Researcher: The target is a DUF1795 domain-containing protein from Alphaproteobacteria, possibly just one domain. The site spans strands, loops and a little helix.

Target sequence: MRSMLAPCIAALMGLATPTLADTPVTYTDSGKALFQFEVPDFWTLRVGGPREIEDSAVGDARGVARVMGMRPVTDDNVWIGFVSPTGVSSIEGGIRYLQDIDKFLVKDPQVSGSSKATIGGLPAQVIRGTGRRDGRGINFTATVIDLPGNRVAVAVAILRDGADPAYVNDLNDIFGSFRSAR

Starting nanobody: QLQLQESGPGLVKPSETLSLTCTVSGGSISSGFFDWGWIRQPPGKGLEWIGDIFFNVFTYYNPSLENRVTISVDTSKNQFSLKLSSVTAADTAVYYCARILGELRGRLVIDVRGQGTLVTVSS

Modelled complex:
Amino acid sequence: MRSMLAPCIAALMGLATPTLADTPVTYTDSGKALFQFEVPDFWTLRVGGPREIEDSAVGDARGVARVMGMRPVTDDNVWIGFVSPTGVSSIEGGIRYLQDIDKFLVKDPQVSGSSKATIGGLPAQVIRGTGRRDGRGINFTATVIDLPGNRVAVAVAILRDGADPAYVNDLNDIFGSFRSAR
Amino acid sequence: QLQLQESGPGLVKPSETLSLTCTVSGGSISSGFFDWGWIRQPPGKGLEWIGDIFFNVFTYYNPSLENRVTISVDTSKNQFSLKLSSVTAADTAVYYCARILGELRGRLVIDVRGQGTLVTVSS
Repeated sequence: MRSMLAPCIAALMGLATPTLADTPVTYTDSGKALFQFEVPDFWTLRVGGPREIEDSAVGDARGVARVMGMRPVTDDNVWIGFVSPTGVSSIEGGIRYLQDIDKFLVKDPQVSGSSKATIGGLPAQVIRGTGRRDGRGINFTATVIDLPGNRVAVAVAILRDGADPAYVNDLNDIFGSFRSAR
Repeated sequence: QLQLQESGPGLVKPSETLSLTCTVSGGSISSGFFDWGWIRQPPGKGLEWIGDIFFNVFTYYNPSLENRVTISVDTSKNQFSLKLSSVTAADTAVYYCARILGELRGRLVIDVRGQGTLVTVSS
């Protein structure tokens, strides 16, 4: 008499873990939606308008497009910002835009690598490097995403020494949720 | 221990510019990824966010005030400041400087705040 006790592998169904809802965000310019992403729970969001930048030591004024900034509530070692600069229509143009603003974000930037990517089904260029902020070492990842309508999205992620590696997963989730608005 | 202290005139005439300075001690205004900003509480009303500045360059202003507000940083003095132009009696409030983390679920998150200074707009 054969005993065929099939092993009961309790399939731990990979149910989506219950998450607090990520917050959907739409980047607009002059009333036109350009792209969307989701902000992870417990990350803050800052949304600014176009402003003149002044270097008070030099008195130099520069225009900056609207920037959406995000960081974890509990961690001051990681930040990411998104912008779609007006008049910038290509990945190459977005890279030039990054070169114009890098002195406000990162001192002594050194590019360590550059690669192509696809983000939200769109062509993208990812530029990685190191630099300093407040006299301390940082790692940066700059991403330029080609949008419909001759626009680009530019993102800069900055990680200081001591950033929790788990926040890299949150950054990846933000880019994983990224999509054009059209 | 990080501390913030407001300073400036307590009385301002209508149509003039309100000017306040926040002095930061126990930490550097340039360190980390924090916003430095101003909030106010008019008499008998709730807190109102005025604006803040990040990376010493990115300003975020309340849309209702943005035409009259300037926030700037002096890193050499470890200070940031508020200028609010063309004031009226409606600008009478207790003004607080703050270290701001941003908005979470539509609510402003402030992790350190000064004691506040009353500014009265009056002839």

Modeller: Numbering is sequential along each chain, with no antibody scheme. All structures and binding effects here come from computation, not measurement.

Researcher: Round one swaps F58->I in the binder's CDR2. The start has no reliable pose, so F58's contacts are unknown. I claim this variant binds better. Agree?

Modeller: Disagree; predicted binding is about equal. The pose stays uncertain, and the start remains the working design.

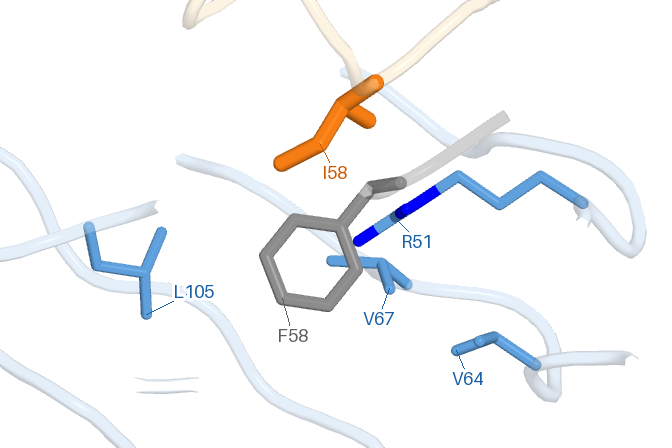
F58->I with target R51, V64, V67 and L105, showing the old side chain in gray, the new in orange and target residues in blue. Dashes in these pictures mark polar contacts in a single prediction; the text goes by what most predictions agree on, which may be fewer bonds.

Researcher: Predict the consequence of F33->I in CDR1 with E103->V in CDR3, neither having known contacts.

Modeller: Probably weaker engagement. There is no dependable pose to explain why.

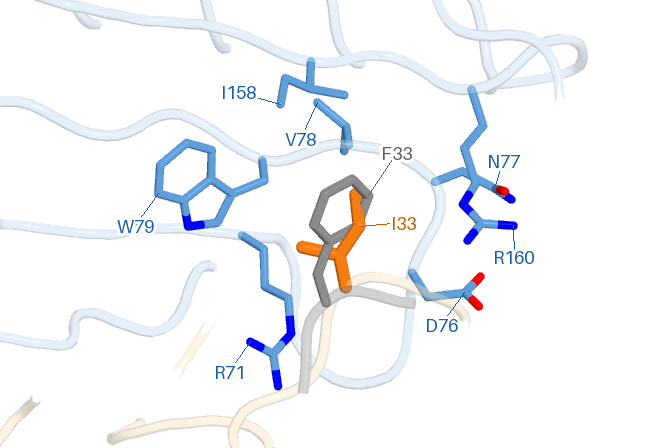
F33->I with target residues including R71, D76 and W79.

Researcher: Binder G102 is likewise unplaced. Which way does G102->S push binding?

Modeller: Downward, in the prediction. CDR3 may need glycine's flexibility, but the pose is still unresolved.

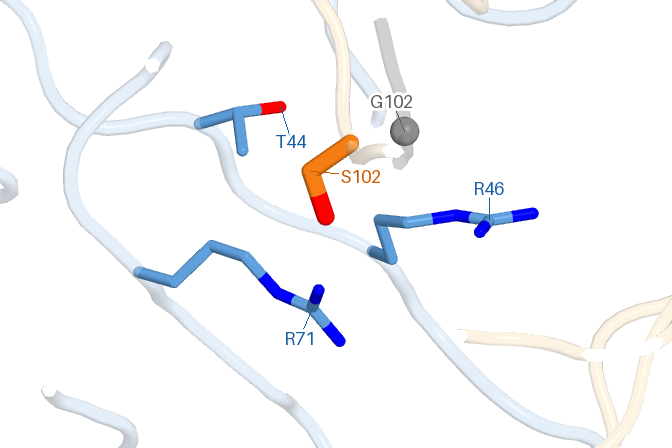
G102->S with target T44, R46 and R71, the old binder overlaid on the new pose.

Researcher: Do S30->N, G32->L and L104->W, also without known partners, together reduce the hold?

Modeller: Yes, the predicted hold weakens. No trustworthy contacts emerge, and no single swap can be blamed.

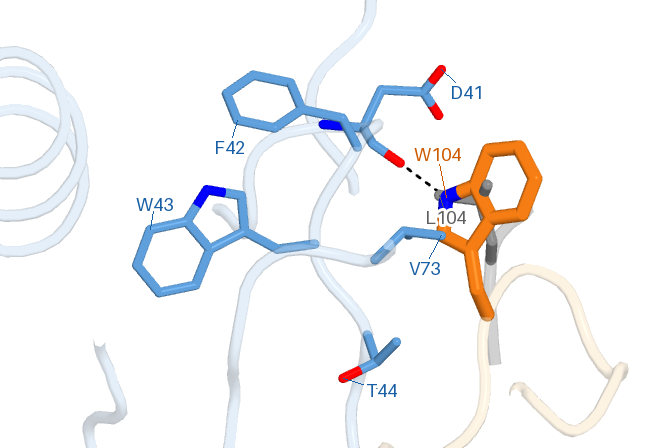
L104->W with target residues including D41, F42 and W43.

Researcher: V57 in CDR2 has no established contacts either. Would binding suffer with V57->E?

Modeller: No, predicted binding improves, and the working design takes this swap. A credible pose appears, with E57 against target F104. Glutamate's carbon stem may cover the ring while its charge stays in water.

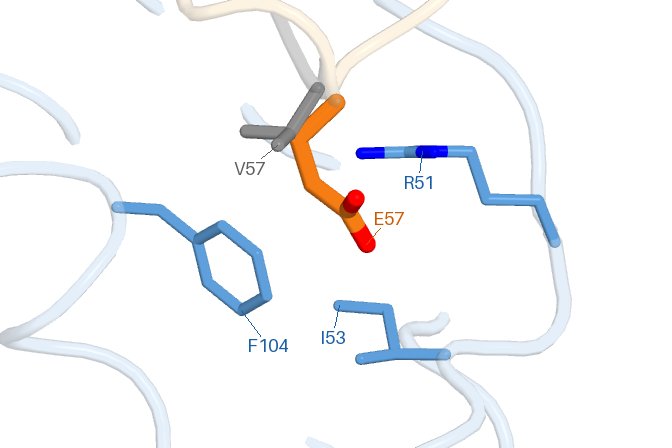
V57->E with target R51, I53 and F104.

Researcher: Next come S31->G and D35->N. S31's backbone hydrogen-bonds to target D134, and D35 forms a salt bridge with target R46. Would you agree the pair binds better?

Modeller: Agreed, it is predicted to, and both carry forward. The pose shifts: G31's backbone bonds to target R160, N35 touches R46 without the bridge, and binder F58 leaves target L105. Glycine may let CDR1 settle more comfortably, though neither swap is isolated.

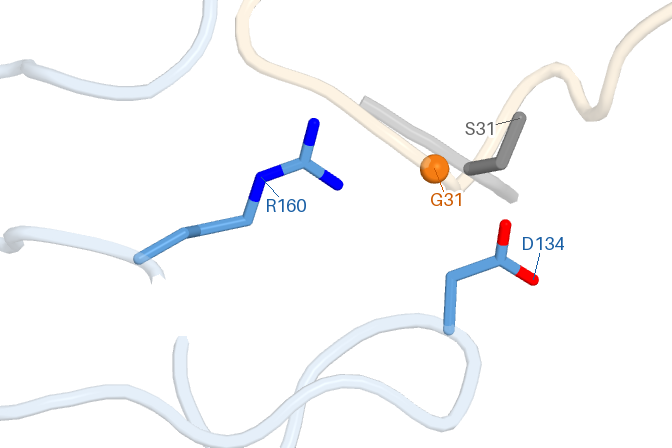
S31->G with target D134 and R160.

Researcher: What follows from G32->E, F55->Y and D111->I? G32's backbone bonds to target R133, F55 rests against target L105 and R133, and D111 has no steady partner.

Modeller: Far weaker predicted engagement, and the pose becomes unreliable. Crowding at binder position 32 or burying a hydroxyl at 55 could each contribute.

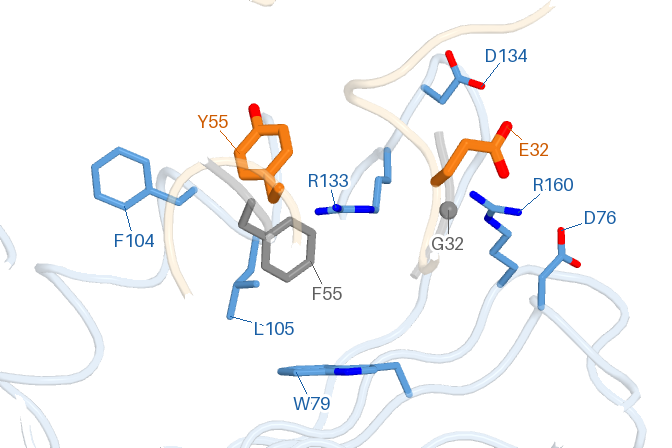
F55->Y and G32->E with target residues including W79, L105 and R133.

Researcher: Binder L101 bonds through its backbone to target T44. In which direction does L101->Q move binding?

Modeller: Downward, as modelled. Q101 keeps that bond, touches target V73 and hydrogen-bonds to its backbone, while binder F34 meets target R71. These gains don't explain the loss; stripping water from the amide may cost more than they repay.

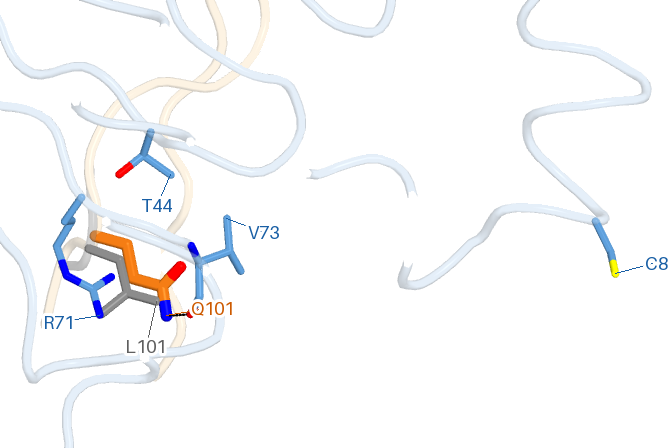
L101->Q with target C8, T44, R71 and V73.

Researcher: Do F34->S and F55->L loosen the hold? F34 lies against target D76, and F55 still against target L105 and R133.

Modeller: No, the predicted hold becomes far firmer, and both join the working design. In a shifted pose, S34 hydrogen-bonds to target R71 and D76, and binder F33's backbone bonds to D76. L55 only grazes target F104, L105 and R133, and binder N35 leaves target R46. A small hydroxyl plausibly suits the charged R71 and D76 better than a ring, but either swap could contribute.

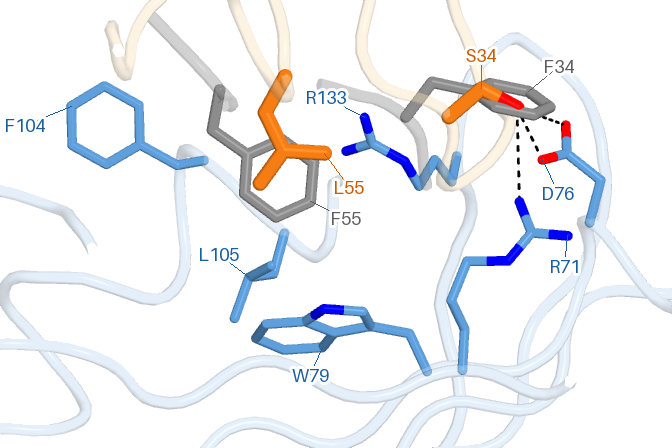
F34->S and F55->L with target residues including R71, D76 and L105.

Researcher: Would binding suffer with S30->A and N56->F? S30 touches target D134; N56 has no steady contact.

Modeller: Yes, it is predicted to suffer. A30 keeps D134 and adds a backbone bond to target R133, but F56 finds no partner and binder V109 leaves target T44. The unused hydrophobic ring may be the cost.

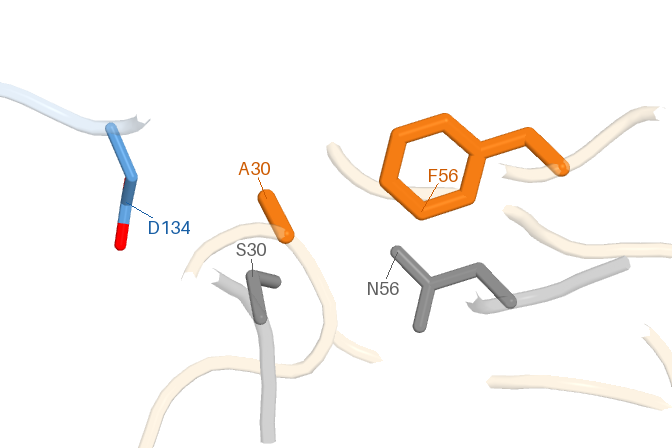
S30->A and N56->F with target D134.

Researcher: Suppose I claim N56->F alone, at that same unengaged position, beats the working design.

Modeller: I disagree; predicted binding is far worse. F56 again lacks a partner, and binder F58 loses target F104, suggesting a disturbed CDR2. By comparison, S30->A appears to soften the damage.

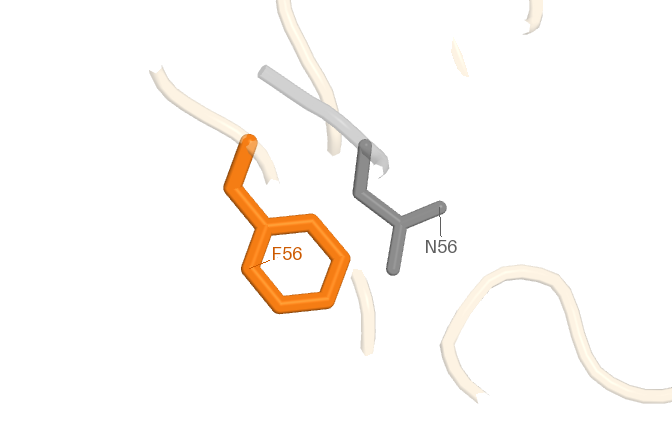
N56->F, with no target residue close enough to draw.

Researcher: Predict the effect of Y60->N, L104->W and L108->K. Y60 covers target R46, V47 and G48, L104 sits on target F42, and L108 brushes R46.

Modeller: Far weaker engagement is expected. The binder docks differently: W104 meets another patch, including target N139 and L159, N60 grazes target S112, and K108 holds nothing steadily. Tryptophan may be too bulky beside F42, though it is never tried alone.

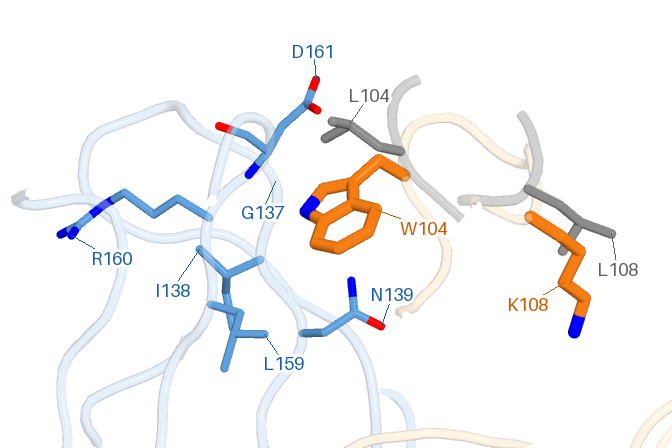
L104->W and L108->K with target residues including N139, L159 and R160, the old binder overlaid on the new pose.

Researcher: Where do S30->A, N56->F and Y60->V push binding? S30 touches target D134, N56 is unengaged, and Y60 spans target R46 to G48.

Modeller: Upward, in the prediction, and all three are kept. A30's backbone bonds to target R133, V60 retains only R46, and F56 now reaches target F104. Binder F54 moves from target W79 to R46 and G48. Only Y60->V separates this from the losing pair, so it makes the difference in this background, perhaps by leaving CDR2 room to resettle.

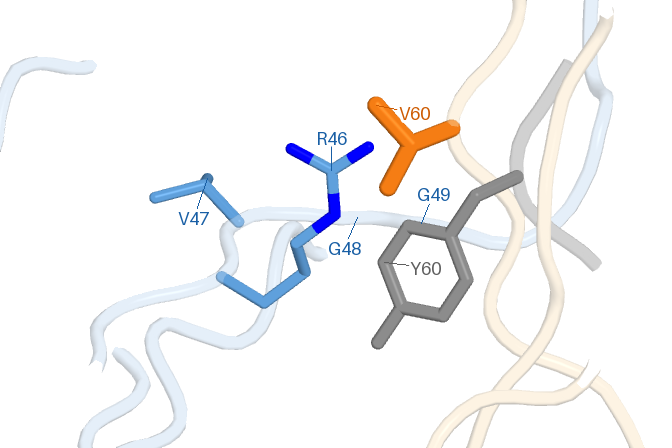
Y60->V with target R46, V47, G48 and G49.

Researcher: Do A30->S, L101->P and E103->V reduce the hold? A30 contacts target R133 and D134. L101 bonds to target T44 and leans on target R71 and V73. E103 pairs backbones with target L45 and forms a salt bridge with target R46.

Modeller: Yes, the computed hold is greatly reduced. S30 hydrogen-bonds to D134 but loses R133. The T44 and L45 bonds survive, yet P101 loses the packing and V103 touches R46 without a charge to pair. Those side chains probably matter, though their shares are unknown.

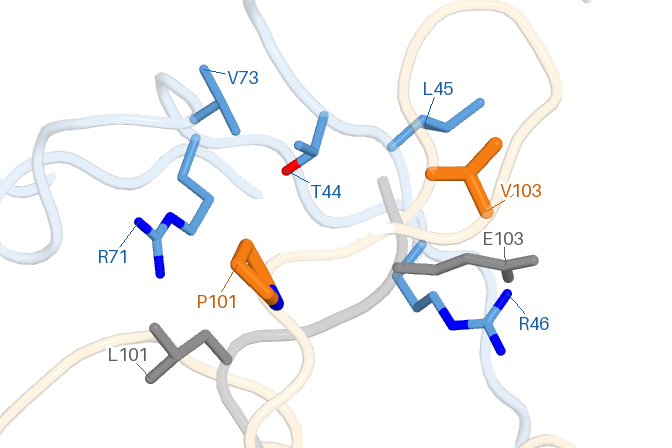
E103->V and L101->P with target T44, L45, R46, R71 and V73.

Researcher: Binder G31's backbone bonds to target R133 and R160. With G31->D, would binding suffer?

Modeller: Yes, severely, by prediction. D31 forms salt bridges with target R136 and R160 but sits near the target's negative D134, and binder F33 and S34 lose bonds to target D76. Repulsion and a displaced loop likely outweigh the bridges.

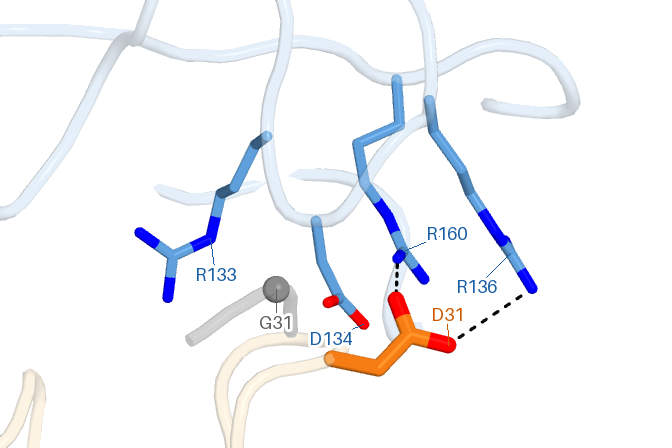
G31->D with target R133, D134, R136 and R160.

Researcher: Which design is best overall?

Modeller: The one carrying S30->A, S31->G, F34->S, D35->N, F55->L, N56->F, V57->E and Y60->V. It has a confidently modelled interface and is predicted to bind far better than the start.

Final sequence: QLQLQESGPGLVKPSETLSLTCTVSGGSIAGGFSNWGWIRQPPGKGLEWIGDIFLFEFTVYNPSLENRVTISVDTSKNQFSLKLSSVTAADTAVYYCARILGELRGRLVIDVRGQGTLVTVSS

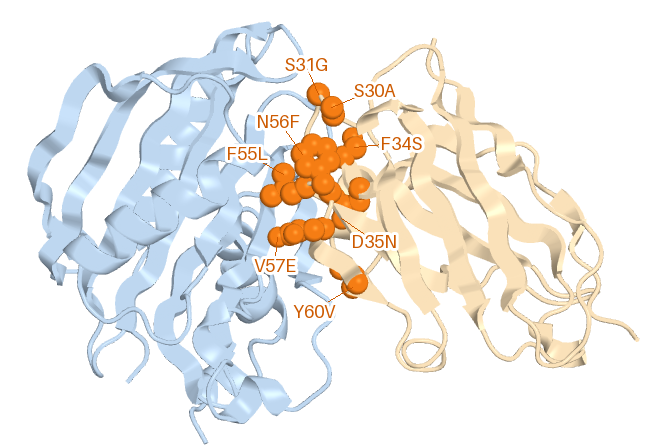
The final complex, target pale blue and binder pale orange, with side chains changed from the start as orange spheres.

Researcher: What does this target want from a binder?

Modeller: In CDR1, the predictions favor small residues at 30 to 32, whose backbones bond to target R133 and R160. Beside them, aromatic F33 lies against target W79 and I158, and small, polar S34 meets target R71 and D76.

In CDR2, they favor hydrophobic contact: L55 on target W79 and L105, F56 and E57 on target F104, and F54 and F58 around target G48 and V67. F56 appears in a winning design only alongside compact V60.

In CDR3, they favor leucine at 101 against target V73 and at 104 against target F42. Charges complete the fit, with binder E103 and D52 pairing with target R46, and binder R105 with target D41.

They disfavor aspartate at binder position 31, glutamine at 101, serine at 102 and, less certainly, tryptophan at 104. Added hydrogen bonds or salt bridges alone do not ensure better predicted binding.